# Varying an antibody against a bacterial Sel1 repeat protein

The starting design is an antibody Fv that sits across helices and adjoining loops of its target, a bacterial Sel1 repeat family protein. Every structure and outcome here is computed rather than measured.

Target: MTPEQFGKQEALPAGTPPSLAAMWHDKQNDWKAAHEAAQDDDSRDGAWVHAYLHRKEGDIGNAHYWYARAGKEPYAGSLDEEWCSITAVLLNR

Starting design: VH: QVQLVQSGAEVKKPGSSVKVSCKASGGFSDDLYVSWVRQAPGQGLEYLGWITLSILSAKYNEKFKGRVTITADKSTSTAYMELSSLRSEDTAVYYCARWHTEDSPEYSKDYWGQGTMVTVSS VL: DVVMTQSPLSLPVTLGQPASISCRSSQSLLAGDGTNLLYWFQQRPGQSPRRLIYKASNRASGVPDRFSGSGSGTDFTLKISRVEAEDVGVYYCMQMGKPPHTFGQGTKLEIK

Structure prediction before any mutation:
Amino acid sequence: MTPEQFGKQEALPAGTPPSLAAMWHDKQNDWKAAHEAAQDDDSRDGAWVHAYLHRKEGDIGNAHYWYARAGKEPYAGSLDEEWCSITAVLLNR
Amino acid sequence: QVQLVQSGAEVKKPGSSVKVSCKASGGFSDDLYVSWVRQAPGQGLEYLGWITLSILSAKYNEKFKGRVTITADKSTSTAYMELSSLRSEDTAVYYCARWHTEDSPEYSKDYWGQGTMVTVSS
Amino acid sequence: DVVMTQSPLSLPVTLGQPASISCRSSQSLLAGDGTNLLYWFQQRPGQSPRRLIYKASNRASGVPDRFSGSGSGTDFTLKISRVEAEDVGVYYCMQMGKPPHTFGQGTKLEIK
């Protein structure tokens, strides 16, 4: 399944991992639901999604904090490219 | 290339509202923030808030929360700042500014509108 | 809100001499990855502000190399190695570590 196909799903299957669910919610333009899903996930993947969501909302301080916790550099490309990049990785877990 | 053009000066009475527009000639993309900053005569810069174009969600300086509304229309490449319940201390030049969601050598330059003078007098 | 305090507020300088402006924040601007979320702006008389320095020490595109930024955490400095006539104006630091973004009071640079 590609990130594009995943983002177009009309609903999430039961048992979808929280970090992947956050990326789906973000694609539906529900930033609050995306952030809540990522916030409750204390894994490195959860931190990674959390960082992306804070970059998207313009909270740069929190974004840099969460990238560091995820072991990732702040993403330099577009927000859409980052969404695709993260989602592709999470789909292949 | 990128140029931000703001609406013209306004003279307002106390208690009224003003809406300042900011049009980007280079267009809007999702990777941009638009911020609003004001400067009272002879004073420093004061941050009002910003809007992220990706989610069209605004954040405000709590000093102004309840009186300021920041919006954007991506189809016209125009951002707006509306300030309500105007007082004489709101007399200032209002600037819009555009920056990228992440700083890098390629995106390190900011762009500012020319400023809009808003005068509040009885 | 994070309070940004600049010193001096007025800075008369002889042409060709160095200038130094201090900025202190009420809390650390050092992010978890070691980045300092501190920015410097210049406002020439009658003009809109423009960015000089991003992330404490990086010159923005088009900014002359006589401008440099340094510092970390709560204490930051903007330096001009040799002041030119075009450098007259007001200089502001700004933090992006914690919303709302806040400016210092400004430092007015003047030629003696």
């Amino acid at each position: 399944m590609t990130p594009e196909q995943f983002g177009k799903q009309e609903a999430l299957p039961a048992g979808t991992p929280p970090s992947l669910a956050a990326m789906w919610h973000d694609k539906q333009n529900d930033w609050k639901a995306a952030h809540e899903a990522a916030q409750d996930d204390d894994s490195r993947d959860g931190a990674w999604v959390h960082a992306y969501l804070h970059r998207k909302e313009g909270d740069i301080g929190n974004a840099h904090y969460w990238y560091a916790r995820a072991g990732k550099e702040p993403y330099a490309g577009s927000l859409d490219e980052e969404w695709c990049s993260i989602t592709a990785v999470l789909l292949n877990r | 290339q990128v140029q931000l053009v703001q609406s013209g000066a306004e003279v307002k009475k106390p208690g009224s509202s003003v809406k300042v527009s900011c049009k980007a000639s280079g267009g809007f993309s999702d990777d941009l923030y638009v911020s609003w900053v004001r400067q009272a005569p002879g004073q420093g810069l004061e941050y009002l808030g910003w809007i992220t174009l990706s989610i069209l969600s605004a954040k405000y300086n709590e000093k102004f929360k309840g009186r300021v509304t920041i919006t954007a229309d991506k189809s016209t490449s125009t951002a707006y700042m509306e300030l309500s319940s105007l007082r004489s201390e709101d007399t200032a030049v209002y600037y819009c500014a555009r920056w990228h969601t992440e700083d890098s050598p390629e995106y390190s330059k900011d762009y500012w509108g020319q400023g809009t003078m808003v005068t509040v007098s009885s | 809100d994070v309070v940004m305090t600049q010193s001096p507020l007025s800075l008369p300088v002889t042409l060709g001499q160095p200038a130094s402006i201090s900025c202190r924040s009420s809390q650390s601007l050092l992010a978890g990855d070691g980045t300092n979320l501190l920015y410097w702006f210049q406002q020439r008389p009658g003009q809109s502000p423009r960015r000089l320095i991003y992330k404490a020490s990086n010159r923005a595109s088009g900014v002359p190399d006589r401008f440099s930024g340094s510092g970390s955490g709560t204490d930051f400095t903007l330096k001009i190695s040799r002041v030119e006539a075009e450098d007259v104006g007001v200089y502001y630091c700004m933090q992006m570590g914690k919303p709302p973004h806040t400016f210092g009071q400004g430092t007015k640079l003047e030629i003696k």

Residues are numbered sequentially along each chain. VH Tyr33, Trp50 and Ser54 hydrogen-bond to the target's backbone from Arg55 to Gly58, and VH Lys59 forms a salt bridge with target Glu57. VH Asp31 reaches target Ser78 and Leu79, while CDR-L1 of VL rests against target Ile60 and His64.

## 1. VL Gly97→Ala

Would VL Gly97→Ala count as an affinity-maturing change?

No, predicted affinity stays flat. This CDR-L3 residue only grazes target Gly61, and the added methyl group finds no further partner. The starting design remains the running best.

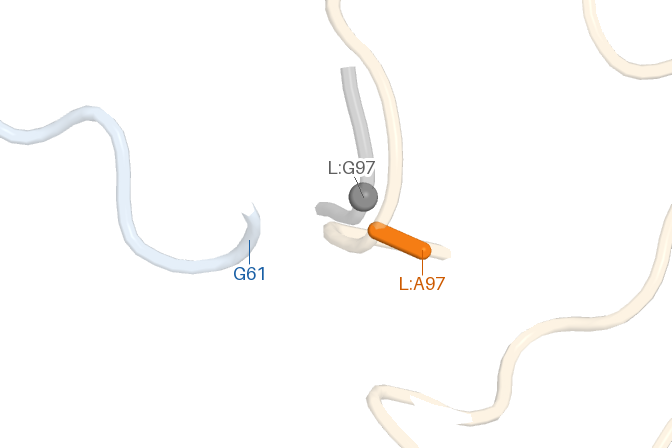
VL Gly97→Ala beside target Gly61, with the old residue gray, the new one orange and the target blue. The close-ups each come from a single predicted structure, whose polar contacts are dashed; the description keeps to bonds found in a majority of the models.

## 2. VH Trp99→Arg

Would one expect VH Trp99→Arg to bind less well than the running best?

No, better binding is expected, and the change is kept. In CDR-H3, tryptophan has no lasting contact with the target, whereas arginine brushes target Gly58 and Ile60. VH Thr52 gains a hydrogen bond to the backbone of target Glu57, but VH Ser54 and Thr101 lose bonds to target Lys56 and Arg55. This mixed exchange does not clearly explain the gain.

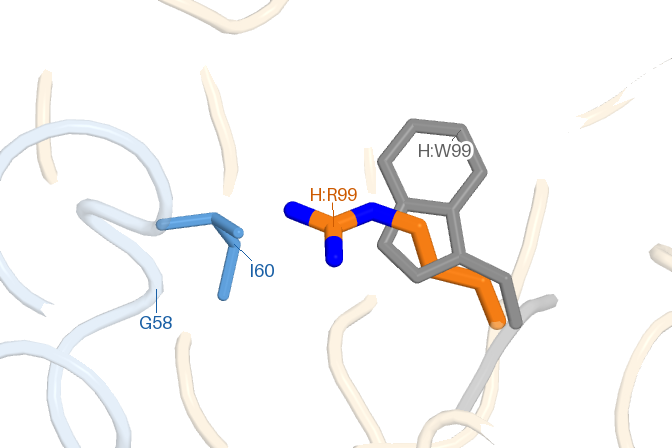
VH Trp99→Arg with target Gly58 and Ile60.

## 3. VH Thr52→Glu

Does VH Thr52→Glu raise binding?

It doesn't; predicted binding falls sharply, and the change is dropped. Threonine in CDR-H2 hydrogen-bonds to the backbone of target Lys56 and Glu57, and with glutamate the antibody cannot be placed reliably. Losing the hydroxyl probably removes an anchor, and a longer, negative side chain near target Glu57 may add crowding and repulsion.

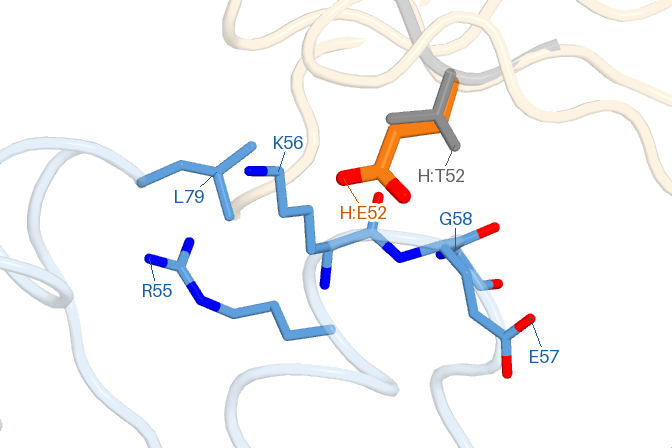
VH Thr52→Glu laid onto the earlier design's pose, near target Lys56, Glu57 and Gly58.

## 4. VH Asp30→Asn/Thr52→Val

What does VH Asp30→Asn/Thr52→Val do to binding?

It greatly weakens predicted binding, and neither change is kept. Again, no dependable arrangement emerges. VH Asp30 in CDR-H1 only skims target Leu79, while valine matches the shape of VH Thr52 but lacks its hydroxyl. That makes lost hydrogen bonding the likelier cause, although the two changes are not separated.

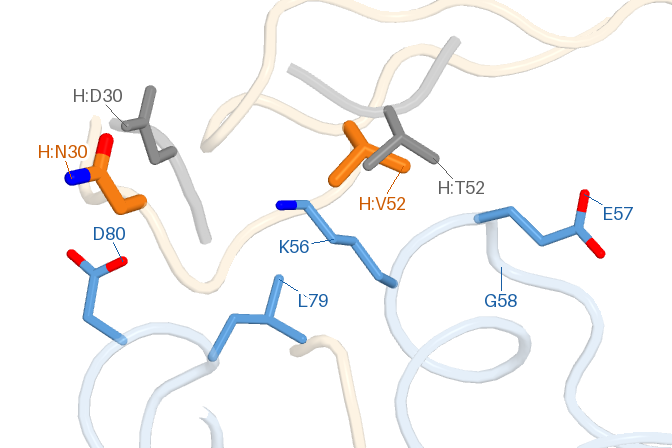
VH Asp30→Asn/Thr52→Val with target Lys56, Glu57, Leu79 and Asp80.

## 5. VL Leu37→Met/Met96→Val

Would VL Leu37→Met/Met96→Val bind better or worse than the running best?

Worse, by prediction, so the pair is set aside. Both original residues lie against target Ile60. The new methionine in CDR-L1 also reaches target Gly61 and His64, but the shorter valine in CDR-L3 leaves Ile60 and hardly meets Gly61. Thinner packing around Ile60 may outweigh the wider reach.

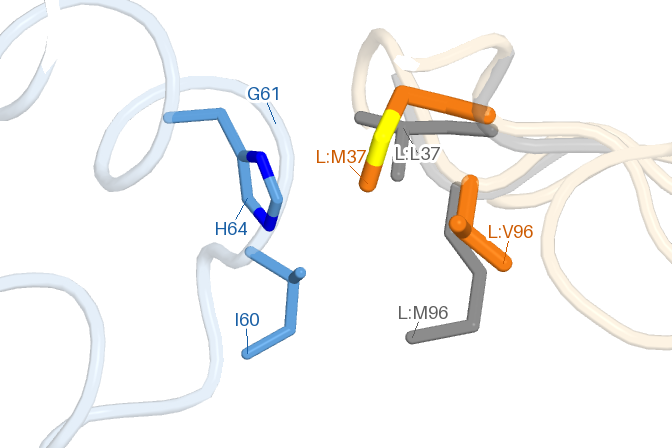
VL Leu37→Met/Met96→Val with target Ile60, Gly61 and His64.

## 6. VL Gly97→Leu

Is VL Gly97→Leu an affinity-maturing change?

Yes, computed affinity improves, making this the running best. Like glycine and alanine, leucine makes only glancing contact with target Gly61, and VL Pro99 comes away from target Asp59. The contacts leave the gain unexplained.

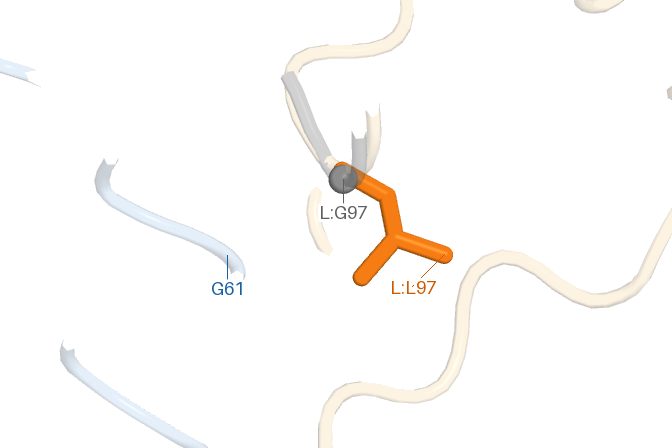
VL Gly97→Leu beside target Gly61.

## 7. VL Asp33→Asn

Would one anticipate weaker binding from VL Asp33→Asn?

No, comparable binding is predicted, and aspartate stays. Either CDR-L1 residue hydrogen-bonds to target His64 and rests against it, suggesting that the negative charge is dispensable. Asparagine also meets target Pro74, without evident benefit.

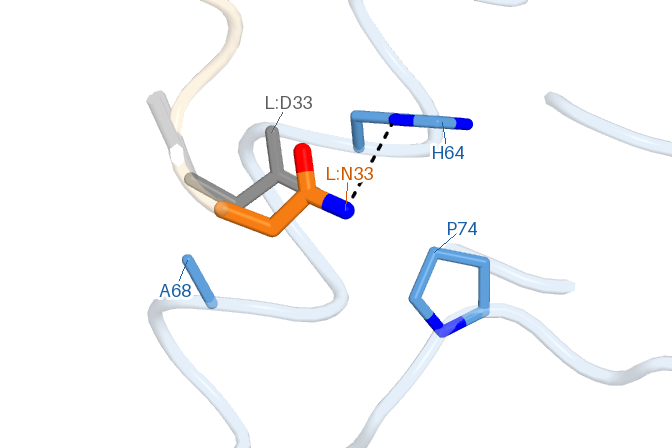
VL Asp33→Asn with target His64, Ala68 and Pro74.

## 8. VH Ser54→Ala/VL Asp33→Asn

Does VH Ser54→Ala/VL Asp33→Asn raise binding?

It doesn't; modelled binding drops steeply, and the running best stands. Beforehand, VH Ser54 in CDR-H2 lies against target Lys56; the variant has no trustworthy placement. Since the VL change alone is neutral, suspicion falls on the alanine or on the combination. Serine's hydroxyl may help hold the loop in shape.

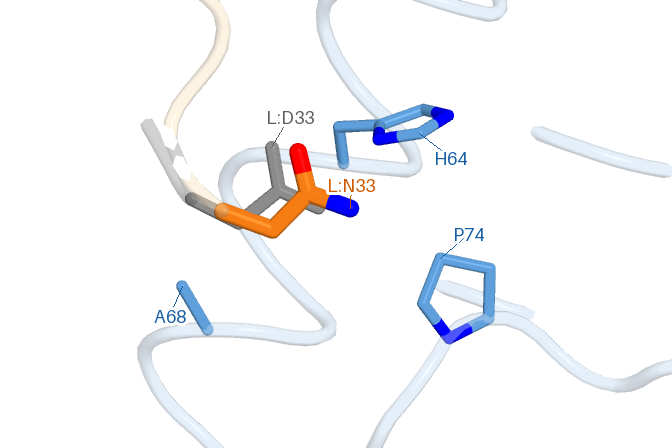
VL Asp33→Asn laid onto the earlier design's pose, near target His64, Ala68 and Pro74.

## 9. VH Thr101→Val

What does VH Thr101→Val do to binding?

It strengthens predicted binding and is carried forward. Both CDR-H3 residues press against target Leu79, and a methyl in place of the hydroxyl plausibly suits that nonpolar neighbor. The hydrogen bond from this position's backbone to target Arg55 is absent in this variant.

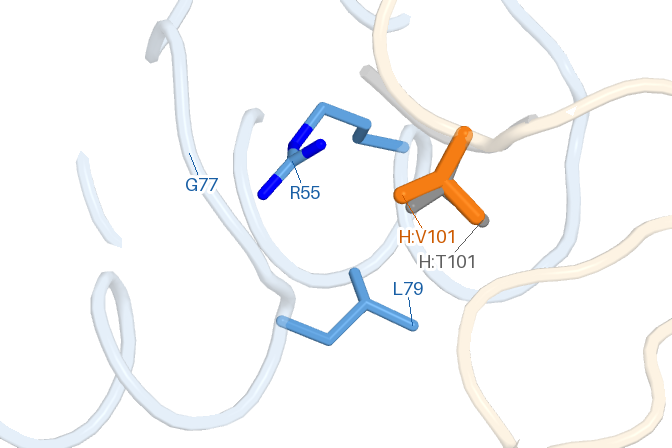
VH Thr101→Val with target Arg55, Gly77 and Leu79.

## 10. VH Asp31→Glu

Would VH Asp31→Glu bind better or worse than the running best?

It is predicted to bind worse, so aspartate remains. Glutamate in CDR-H1 keeps the contact with target Ser78 and the hydrogen bond to the backbone of target Leu79, and adds packing against Leu79. However, VH Tyr33 loses contact with target Ile60, so the extra length may nudge the loop out of position.

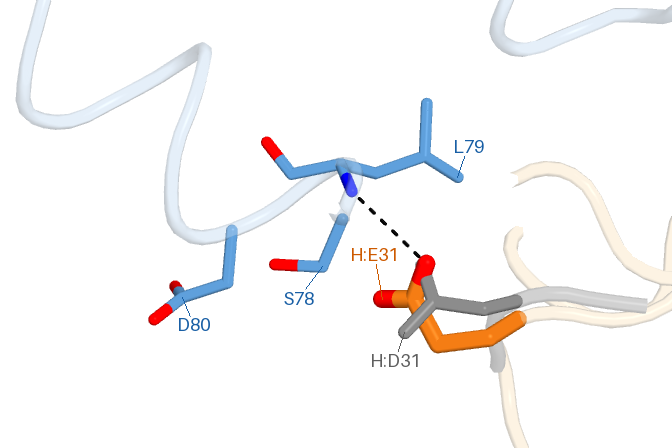
VH Asp31→Glu with target Ser78, Leu79 and Asp80.

## 11. VH Ile55→Leu

Would VH Ile55→Leu mature affinity?

No, computed affinity is about level, and isoleucine stays. Both isomers nestle against target Trp31, Lys56 and Glu57, so this CDR-H2 site seems to accept either branching pattern.

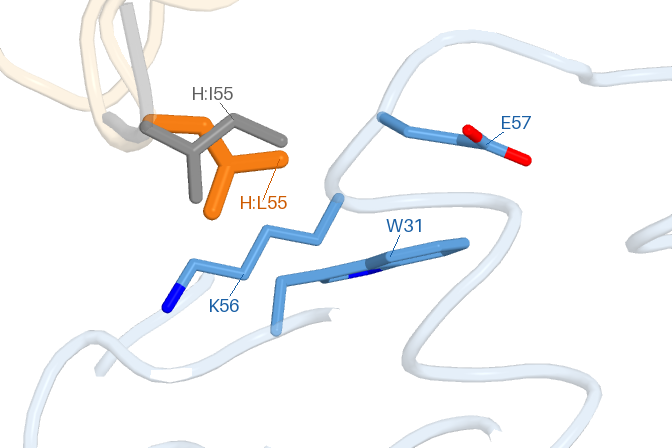
VH Ile55→Leu with target Trp31, Lys56 and Glu57.

## 12. VH Ser57→Lys/Glu102→Asn

Should one expect VH Ser57→Lys/Glu102→Asn to bind less well than the running best?

No, better binding is expected, and both changes are kept. Where serine in CDR-H2 has no consistent partner, lysine lies against target Trp31 and forms a salt bridge with target Glu57, a natural fit for a long chain with a positive tip. In CDR-H3, asparagine meets target Ala76, giving up glutamate's contact with target Gly77 and its hydrogen bond to the backbone of target Ser78. The salt bridge is an appealing explanation, but neither change is tested alone.

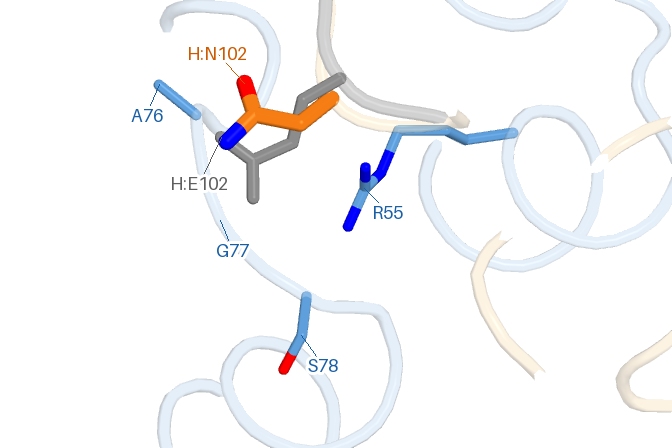
VH Glu102→Asn with target Ala76, Gly77 and Ser78.

## 13. VL Leu37→Phe

Does VL Leu37→Phe raise binding?

It doesn't; it lowers predicted binding, and leucine is retained. The ring keeps leucine's contacts with target Ile60 and His64 and adds Gly61, but VL Ala31 parts from His64. The bulkier side chain may disturb how CDR-L1 sits on this helix.

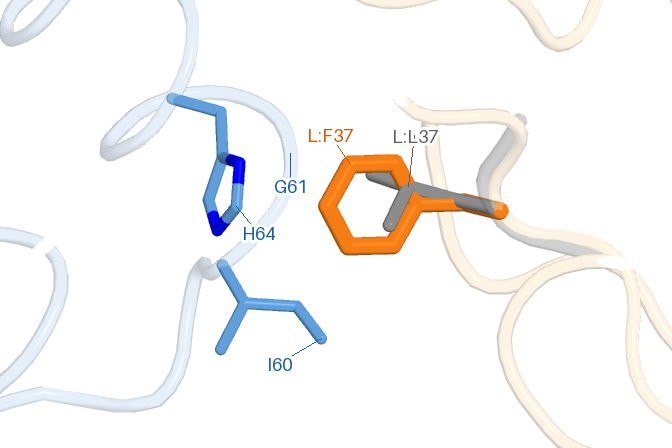
VL Leu37→Phe with target Ile60, Gly61 and His64.

## 14. VH Ser54→Lys/Asn102→Trp

What does VH Ser54→Lys/Asn102→Trp do to binding?

It weakens modelled binding and is not adopted. Lysine firms up serine's faint contacts with target Lys56 and Leu79 and forms a salt bridge with target Asp80. Tryptophan spreads beyond target Ala76 to Gly77 and Ser78. Yet target Glu57 loses its backbone hydrogen bond with VH Thr52 and its packing with VH Ile55. Together, the larger residues may unseat that anchor.

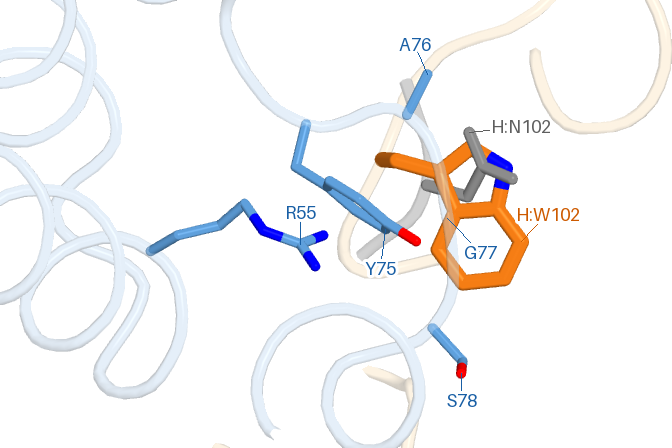
VH Asn102→Trp with target Ala76, Gly77 and Ser78.

## 15. VL Ala31→Val

Would VL Ala31→Val bind better or worse than the running best?

Neither; predicted binding is about the same, and alanine stays. Both CDR-L1 residues lean on target His64. With valine, VL Asp33 no longer packs against that histidine, perhaps offsetting any benefit of the larger side chain.

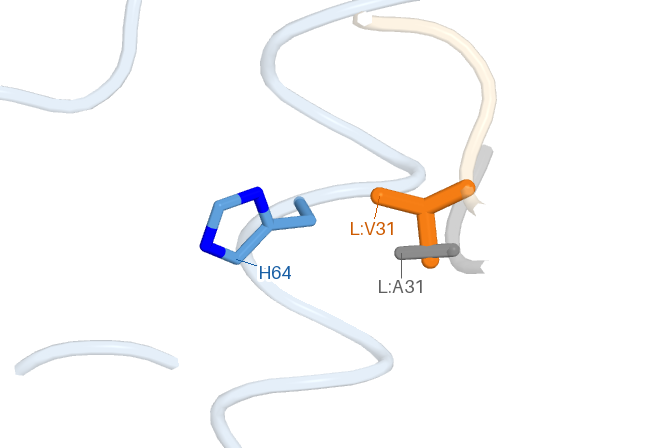
VL Ala31→Val beside target His64.

## Which design ranks highest?

Variant 12 does, carrying VH Ser57→Lys/Trp99→Arg/Thr101→Val/Glu102→Asn and VL Gly97→Leu. It is predicted to bind far better than the start. Its interface is modelled with confidence and includes the hydrogen bond from the backbone of VH Val101 to target Arg55.

Final design: VH: QVQLVQSGAEVKKPGSSVKVSCKASGGFSDDLYVSWVRQAPGQGLEYLGWITLSILKAKYNEKFKGRVTITADKSTSTAYMELSSLRSEDTAVYYCARRHVNDSPEYSKDYWGQGTMVTVSS VL: DVVMTQSPLSLPVTLGQPASISCRSSQSLLAGDGTNLLYWFQQRPGQSPRRLIYKASNRASGVPDRFSGSGSGTDFTLKISRVEAEDVGVYYCMQMLKPPHTFGQGTKLEIK

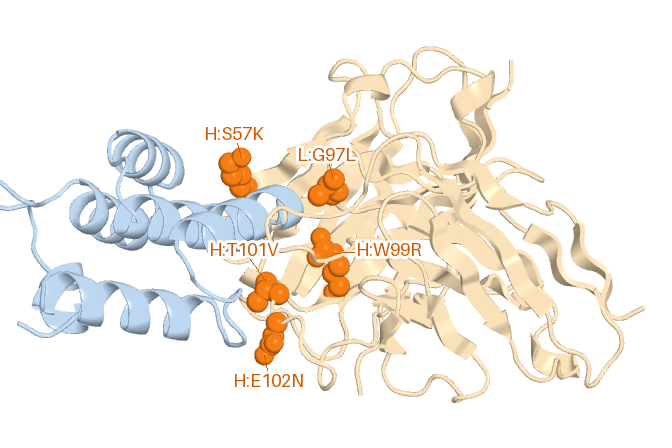
The whole final complex, with the target pale blue, the binder pale orange and side chains that differ from the start as orange spheres.

## What does this target want from a binder?

The predictions favor a hydrogen-bonded grip on the target's backbone from Arg55 to Glu57, supplied by VH Tyr33, Trp50 and the small, hydroxyl-bearing Thr52. Around it, the best design places VH Lys57 and Lys59 against target Glu57, and either isoleucine or leucine serves at VH 55 beside target Trp31.

They also favor moderately sized nonpolar side chains: VH Val101 on target Leu79, and VL Leu37 and Met96 on target Ile60. The shorter aspartate is preferred at VH 31, while aspartate or asparagine at VL 33 can bond to target His64. VH Arg99 and VL Leu97 help despite little direct contact.

The predictions argue against replacing VH Thr52 or Ser54, though the evidence for Ser54 comes only from paired changes. They also discourage adding bulk merely to touch more of the target, as with phenylalanine at VL 37 or the pairing of VH Lys54 and Trp102, where new contacts come at the expense of existing ones.